The target was a Sel1 repeat from Enterobacteriaceae: MTIRRPGISNRSSAISRTGYSEYWAGMLFLNGEQGFIEKNKQKALHWLNLSCTEGFDTGCEEFDKLTNG

The starting binder was a nanobody, numbered sequentially along its chain: QVQLQESGGGLVQAGGSLRLSCKASGIILSMGLITWYRQAPGKERELVALIIPDDEIYTVDSVKGRFTISRDNVQNTVYLEMNNLKPEDTAVYYCNAFSSRYPGQYWGQGTQVTVSS

Predicted starting complex, target first:
């Protein structure tokens, strides 16, 4: 979903490339952590979408996998 | 230069309290995913608590109700408040950060916590 990627034109330095911690938050809820964090697809999609719109391509890839099967 | 520095460890009696700090320089912890881990002698490193970018917190069952993670964005510091400490909590405590701004995973060097019975 390329329209949700804010940072492509700004990759040189002016705007921080963010979305990295959001990606890992998404993966946290996608995979869960036994006895600690329950898997939660809705939370995973939330964080992966934010990761994607912040400009982290891997977040977009994982979001697409979850929504497109 | 990116650094995470843990502090606040030490020797404490069972039932006591400590507050650990993880202070960052060279990166911003606001909106980061920050985790406290611990490693006791002869054991694998284990998760203890984490805070996610929107400040929601999680703690493992073995320390729930006794340990609390928090973030101070002004001081660029994450804390682990430990209450009702037990000998089983004896370990080196490490903070780990995934930054909101930069790719990479960052570790501190650890701070020793020793709980005597």
């Amino acid at each position: 979903m390329t329209i949700r990627r804010p940072g492509i034109s700004n990759r040189s330095s002016a705007i921080s490339r963010t979305g990295y911690s959001e990606y890992w938050a998404g993966m946290l809820f996608l995979n869960g952590e036994q006895g600690f964090i329950e898997k939660n697809k809705q939370k995973a999609l939330h964080w992966l979408n934010l990761s994607c719109t912040e400009g982290f391509d891997t977040g977009c890839e994982e979001f697409d996998k979850l929504t497109n099967g | 230069q990116v650094q995470l520095q843990e502090s606040g460890g030490g020797l404490v009696q069972a039932g006591g309290s400590l507050r650990l700090s993880c202070k960052a320089s060279g990166i911003i912890l606001s909106m980061g995913l920050i985790t406290w881990y611990r490693q006791a002698p002869g054991k694998e490193r284990e998760l203890v608590a984490l805070i996610i970018p929107d400040d929601e917190i999680y703690t493992v069952d073995s320390v729930k109700g006794r340990f609390t993670i928090s973030r101070d964005n002004v001081q660029n510091t994450v804390y682990l408040e430990m209450n009702n400490l037990k000998p089983e909590d004896t370990a080196v405590y490490y903070c780990n950060a995934f930054s909101s701004r930069y790719p990479g995973q960052y570790w501190g060097q650890g701070t020793q916590v020793t709980v005597s019975s």

All structures and binding effects described here came from computational prediction rather than measurement.

## Design 1: Pro53→Phe

Pro53, in the binder's CDR2, lay against the target's Ser21, Glu22 and Trp47. With Pro53→Phe, the predicted association with the target deteriorated sharply, and the starting sequence remained the running best. The variant could not be placed reliably on the target, so its contacts were unknown. A large aromatic ring may have been a poor fit where the compact proline had been.

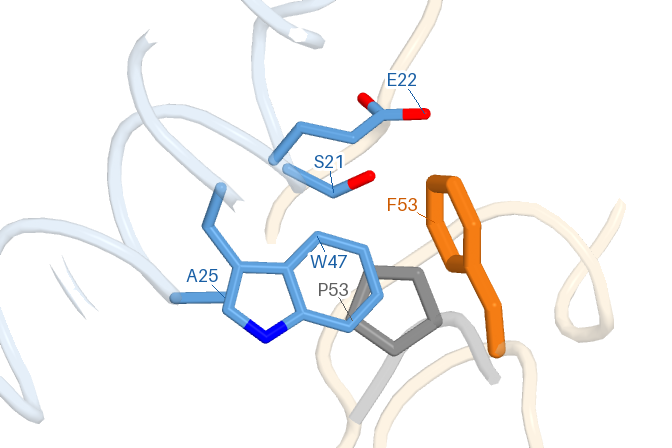
Pro53→Phe laid onto the earlier design's pose, with the old side chain gray, the new one orange and the target's Ser21, Glu22, Ala25 and Trp47 blue. In every panel, a dashed line is a polar contact in that particular model; the discussion ignores those that don't recur across predictions.

## Design 2: Ile52→Leu and Ser99→Ala

Ile52 in CDR2 touched the target's Phe29 and Trp47, while Ser99 in CDR3 shared a backbone-to-backbone hydrogen bond with the target's Ser21. For predicted binding, Ile52→Leu with Ser99→Ala was beneficial, and this design became the running best. Both new residues kept the old contacts, and the target's Ala25 now met binder Pro53 instead of Leu33. Leucine may have fitted the aromatic patch better, but neither substitution could be credited separately.

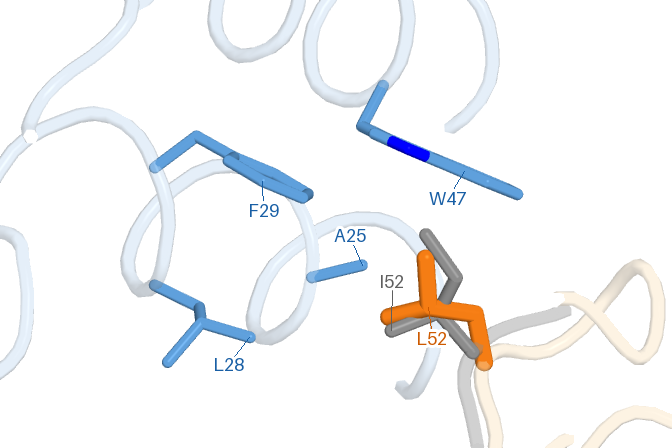
Ile52→Leu beside the target's Ala25, Leu28, Phe29 and Trp47.

## Design 3: Phe98→Pro

Phe98 in CDR3 rested against the target's Tyr20 and Trp24. Phe98→Pro was predicted to bind far more loosely than the running best and was dropped. Proline reached Trp24 but not Tyr20, and contacts shifted elsewhere, with binder Leu50 leaving the target's Leu28. The two target rings probably needed a broad hydrophobic partner, and proline may also have constrained the loop unfavorably.

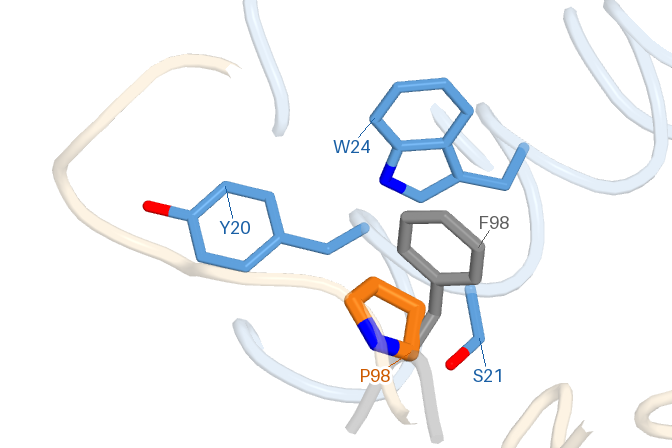
Phe98→Pro beside the target's Tyr20, Ser21 and Trp24.

## Design 4: Ser100→Asn

Ser100 in CDR3 used its backbone to hydrogen-bond with the target's Thr18. With Ser100→Asn, the modelled association improved, giving a new running best. Asparagine touched the target's Arg17 and hydrogen-bonded to Thr18, Ser21 and Glu22, although binder Ala99 lost its backbone bond to Ser21. An amide can both donate and accept hydrogen bonds, which probably suited this polar spot where a target loop entered a helix.

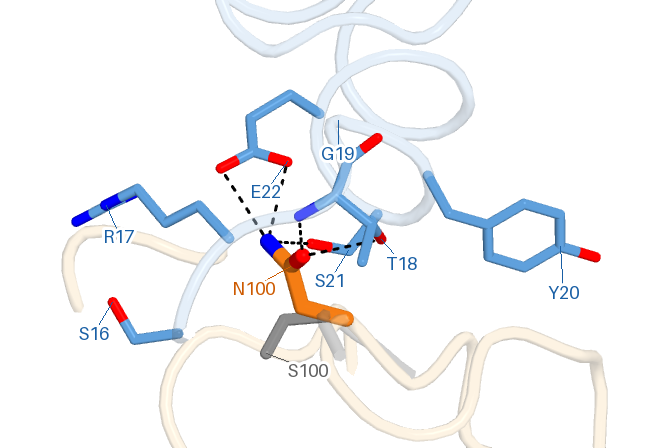
Ser100→Asn beside the target's stretch from Ser16 to Glu22.

## Design 5: Ile28→Leu

Ile28 in CDR1 had no consistent contact with the target. As far as predicted binding went, Ile28→Leu was neutral, and the running best stayed as it was. Leucine found no steady partner either, so rearranging a hydrophobic side chain outside the contact surface presumably gave the target nothing new.

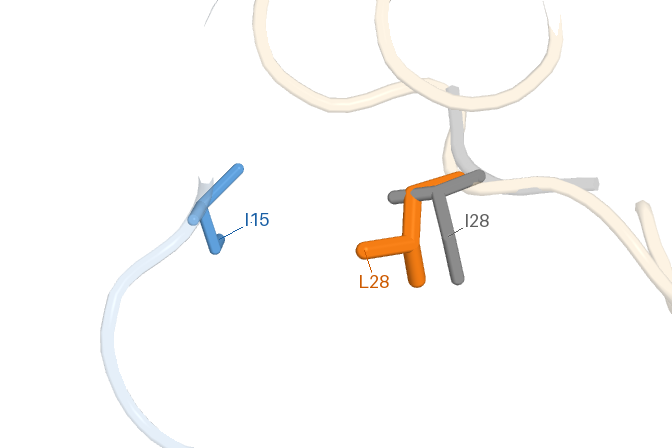
Ile28→Leu with the target's Ile15.

## Design 6: Thr59→Ile

Thr59 in CDR2 only grazed the target's Phe36. In the prediction, Thr59→Ile was hard to distinguish from the running best, and it was not kept. Isoleucine remained just as marginal to Phe36, while binder Arg101 lost contact with the target's Ser16. Extra hydrophobicity probably offered little where the side chain was so poorly placed to use it.

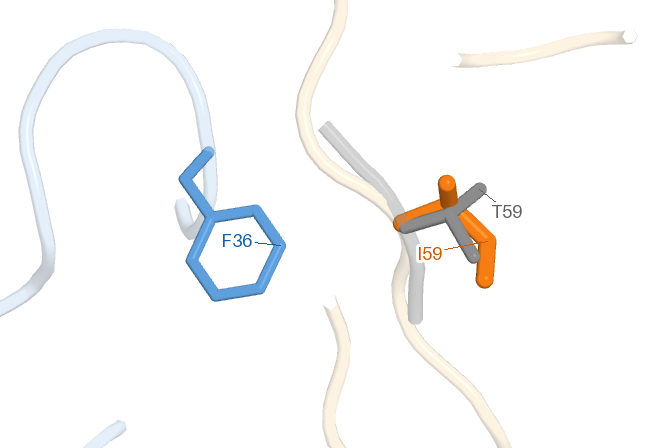
Thr59→Ile near the target's Phe36.

## Design 7: Met31→Tyr and Tyr58→Phe

Met31 in CDR1 touched the target's Arg17 and hydrogen-bonded through its backbone to Ser21. Tyr58 in CDR2 lay against the target's Phe29, Phe36 and Ile37 and hydrogen-bonded to Lys43. With Met31→Tyr and Tyr58→Phe, the predicted association held, and neither was carried forward. Tyr31 reproduced methionine's contacts, while Phe58 kept the hydrophobic ones but lacked the hydroxyl for Lys43. That bond appeared dispensable, though the paired substitutions could have offset each other.

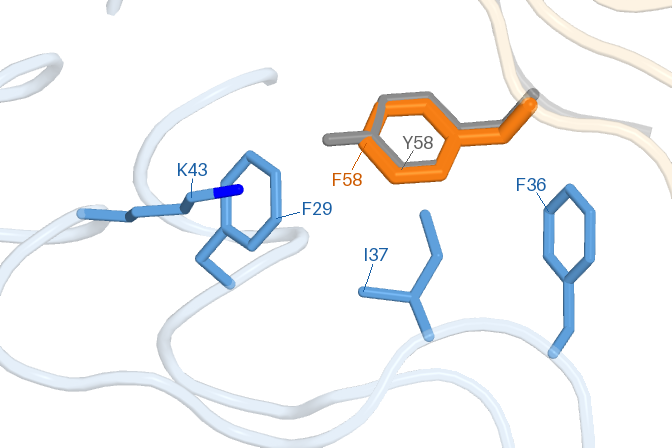
Tyr58→Phe beside the target's Phe29, Phe36, Ile37 and Lys43.

## Design 8: Tyr102→Pro

Tyr102 in CDR3 made no lasting contact with the target. Tyr102→Pro was beneficial for predicted binding and joined the running best. Proline had no steady target contact either, but nearby Asn100 traded its hydrogen bond to the backbone of the target's Thr18 for bonds to the backbones of Tyr20 and Ser21. The benefit was probably indirect: proline restricts backbone rotation and may have held CDR3 in a shape that presented Asn100 well.

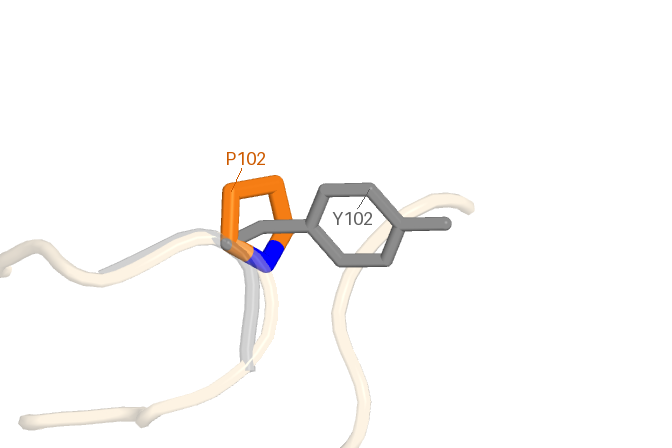
Tyr102→Pro, with no target residue close enough to be drawn.

## Design 9: Phe98→Asp and Gly104→Arg

In CDR3, Phe98 contacted the target's Tyr20 and Trp24, and Gly104 just brushed Tyr20. Together, Phe98→Asp and Gly104→Arg were expected to bind far more loosely than the running best, and both were discarded. Asp98 lost Trp24, Arg104 stayed peripheral, and binder Asn100 lost its bond to the target's Glu22. New contacts, including binder Asp61 with the target's Gly35, evidently did not compensate. A small charged group seemed ill suited to the aromatic patch, but arginine's share of the loss was unresolved.

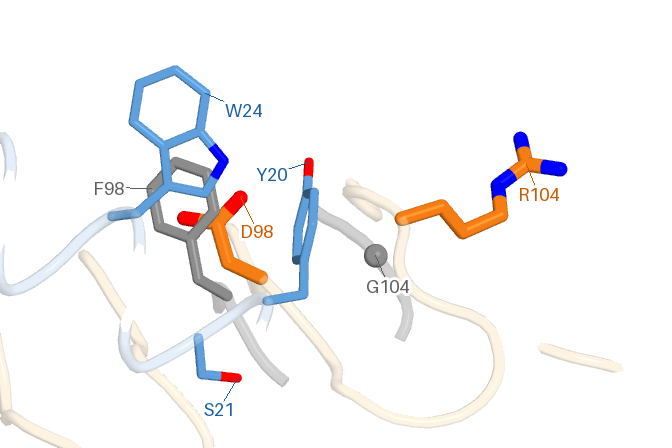
Phe98→Asp and Gly104→Arg beside the target's Tyr20, Ser21 and Trp24.

## Design 10: Arg101→Ser

Arg101 in CDR3 leaned against the target's Ser16. With Arg101→Ser, the modelled association held steady, leaving the running best unchanged. Serine only skimmed the target's Ile15 and Ser16. Losing both the long side chain and its charge made little difference, suggesting that this edge contact contributed little.

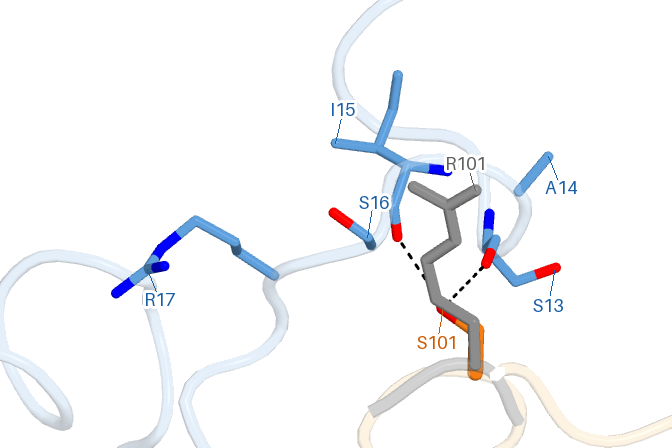
Arg101→Ser near the target's stretch from Ser13 to Arg17.

## Design 11: Arg101→Thr

The same binder arginine, touching the target's Ser16, was next replaced by a small branched residue. For predicted binding, Arg101→Thr was neutral, and it was not adopted. Threonine made only a glancing contact with the target's Arg17. Like serine, it pointed to a position that did not depend on a particular partner.

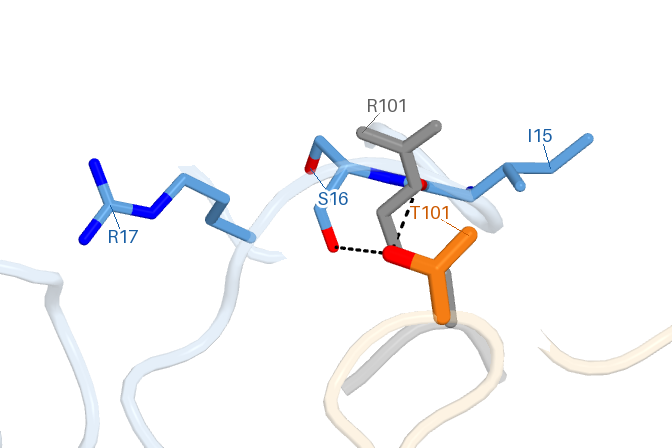
Arg101→Thr near the target's Ile15, Ser16 and Arg17.

## Design 12: Tyr58→Glu and Phe98→Pro

Binder Tyr58 contacted the target's Phe29, Phe36, Ile37 and Lys43, while binder Phe98 met Tyr20 and Trp24. Tyr58→Glu with Phe98→Pro came out far looser than the running best in the prediction and was set aside. Glu58 lost Phe29 and Ile37 and formed a salt bridge with Lys43, while binder Glu56 lost its own bridge to that lysine. Pro98 touched both target rings this time, though with less surface to offer than phenylalanine. Since Phe98→Pro had already fared badly alone, glutamate's effect could not be separated.

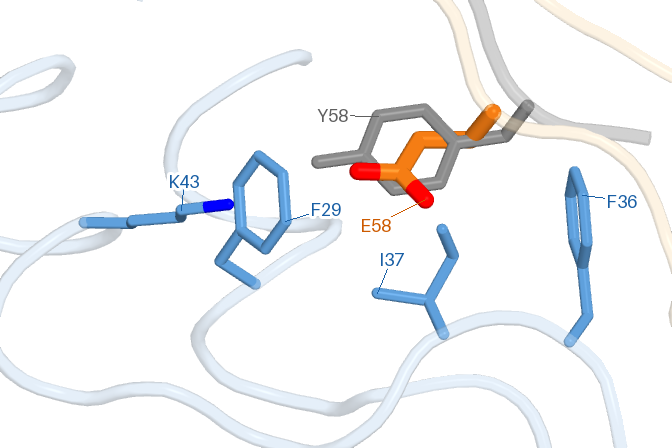
Tyr58→Glu beside the target's Phe29, Phe36, Ile37 and Lys43.

## Design 13: Pro53→Phe

In the running best, binder Pro53 now sat against the target's Ser21, Ala25 and Trp47. With Pro53→Phe in this background, the predicted association again deteriorated greatly, and proline stayed. Phenylalanine kept those partners and added Glu22, but its binder neighbors Leu52 and Asp54 both lost Trp47. The ring probably disturbed the fit of CDR2, gaining a contact at the expense of the residues around it.

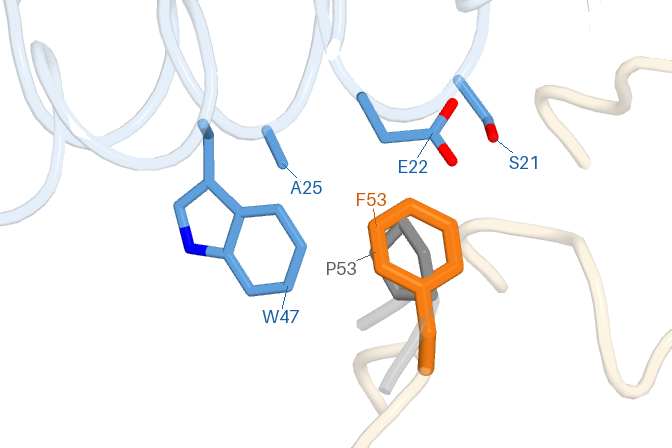
Pro53→Phe beside the target's Ser21, Glu22, Ala25 and Trp47.

## Design 14: Asn100→His and Arg101→Ser

Binder Asn100 hydrogen-bonded to the target's Thr18, Ser21 and Glu22 and to the backbones of Tyr20 and Ser21, while Arg101 touched Ser16. Asn100→His with Arg101→Ser was detrimental to predicted binding, and neither was retained. Histidine still bonded to Thr18, Ser21 and Glu22, but its backbone partner became Thr18. Ser101 had no steady contact, and binder Met31 lost its bond to Ser21. Because Arg101→Ser alone had been neutral, histidine was the likelier cause, perhaps fitting this polar site less precisely than the smaller amide.

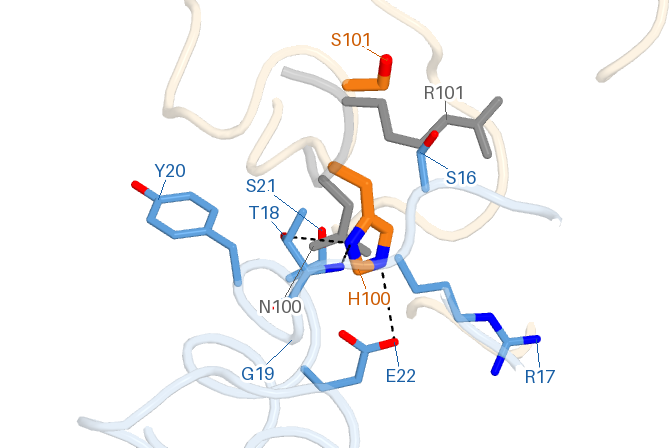
Asn100→His and Arg101→Ser beside the target's stretch from Ser16 to Glu22.

## Design 15: Leu33→Tyr

Leu33 in CDR1 rested on the target's Trp24. Leu33→Tyr was predicted to bind about as tightly as the running best, which kept its leucine. Tyrosine extended along the target helix, touching Ala25 and Leu28 as well as Trp24. There appeared to be room for the ring, but the contacts did not explain why its wider reach brought no gain.

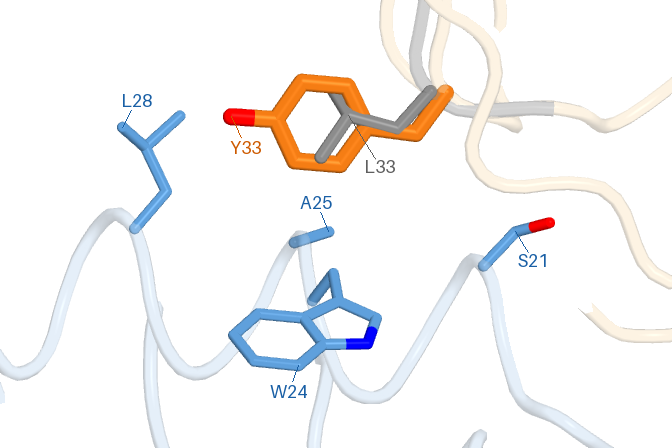
Leu33→Tyr beside the target's Ser21, Trp24, Ala25 and Leu28.

## Design 16: Asp54→Pro

Asp54 in CDR2 lay against the target's Trp47. With Asp54→Pro, the computed association deteriorated markedly, and the substitution was dropped. Pro54 had no steady target contact, and binder Pro53 lost the target's Ser21 and Ala25, although Leu52 picked up Ala25. A second consecutive proline probably bent the loop away from its earlier fit.

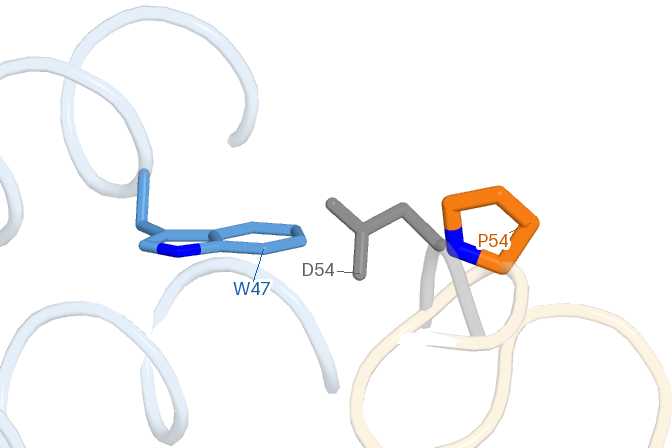
Asp54→Pro near the target's Trp47.

## Design 17: Pro53→Ser and Arg101→Lys

Binder Pro53 nestled against the target's Ser21, Ala25 and Trp47, and binder Arg101 touched Ser16. As far as predicted binding went, Pro53→Ser with Arg101→Lys was strongly detrimental, so the running best stood. Ser53 retained only Trp47, and Lys101 had no consistent partner. The tolerance already seen at position 101 made serine the stronger suspect, although lysine was not tried alone. With both a larger and a smaller replacement faring poorly, position 53 seemed to need proline's particular shape and rigidity.

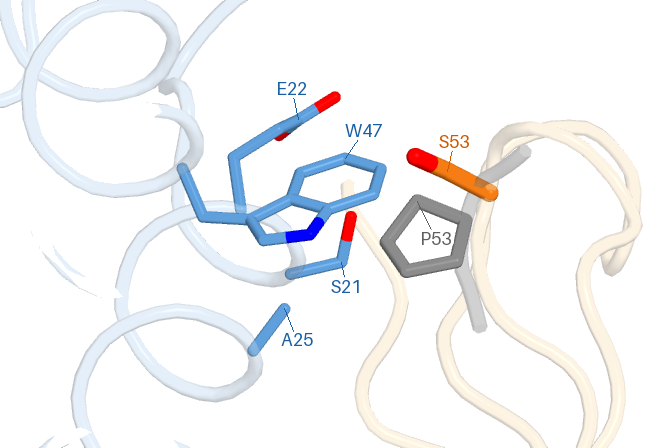
Pro53→Ser beside the target's Ser21, Glu22, Ala25 and Trp47.

## Design 18: Tyr58→Leu

Binder Tyr58 covered the target's Phe29, Phe36 and Ile37 and hydrogen-bonded to Lys43. In the modelling, Tyr58→Leu was essentially indistinguishable from the running best, and it was not carried forward. Leucine kept the hydrophobic contacts without the hydrogen bond. This agreed with the earlier phenylalanine variant and suggested that nonpolar coverage mattered more here than a ring or a hydroxyl.

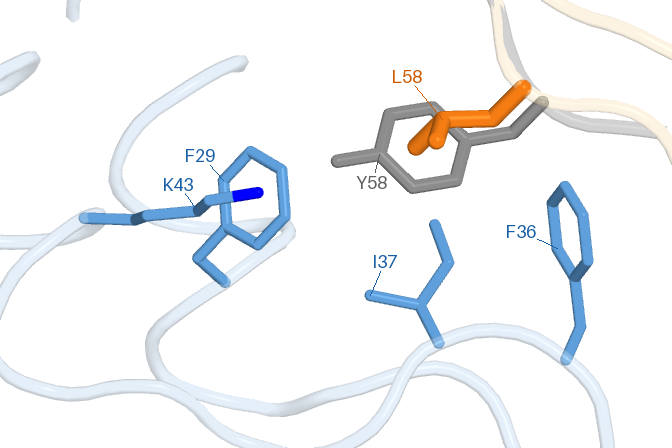
Tyr58→Leu beside the target's Phe29, Phe36, Ile37 and Lys43.

## The resulting binder

The overall best was design 8, carrying Ile52→Leu, Ser99→Ala, Ser100→Asn and Tyr102→Pro. It was predicted to bind far better than the starting nanobody, with a confidently modelled interface.

Its sequence was: QVQLQESGGGLVQAGGSLRLSCKASGIILSMGLITWYRQAPGKERELVALILPDDEIYTVDSVKGRFTISRDNVQNTVYLEMNNLKPEDTAVYYCNAFANRPPGQYWGQGTQVTVSS

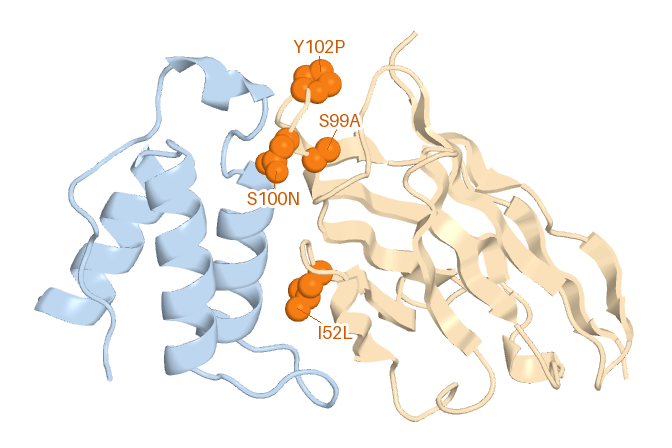
The whole final complex, with the target pale blue, the binder pale orange and the side chains that differ from the start shown as orange spheres.

## What the target wanted from a binder

The predictions favored hydrophobic coverage of the target's helices and the adjoining Phe36 loop. Binder Phe98 supplied a broad ring for Tyr20 and Trp24, compact Pro53 fitted against Ser21, Ala25 and Trp47, and Leu52 met Phe29 and Trp47. Position 58 accepted tyrosine, leucine or, in a paired substitution, phenylalanine against Phe29, Phe36 and Ile37. Position 33 accepted leucine or tyrosine against Trp24. Binder Leu47, Leu50 and Val60 also contacted Phe36, and Glu56 formed a salt bridge with Lys43, but these positions were never varied.

At the target's polar stretch from Thr18 to Glu22, the predictions favored asparagine at binder position 100, with proline at 102 probably shaping the loop behind it. The substitutions tried alone at binder positions 28, 59 and 101 made little difference.

The predictions argued against replacing Pro53 or Phe98, placing proline at 54, and probably histidine at 100. Charged replacements at 58, 98 and 104 appeared only in poorly faring pairs, so their individual costs remained uncertain. Overall, extra contacts did not ensure better predicted binding, and the favored designs preserved the hydrophobic fit while positioning a small amide for hydrogen bonding.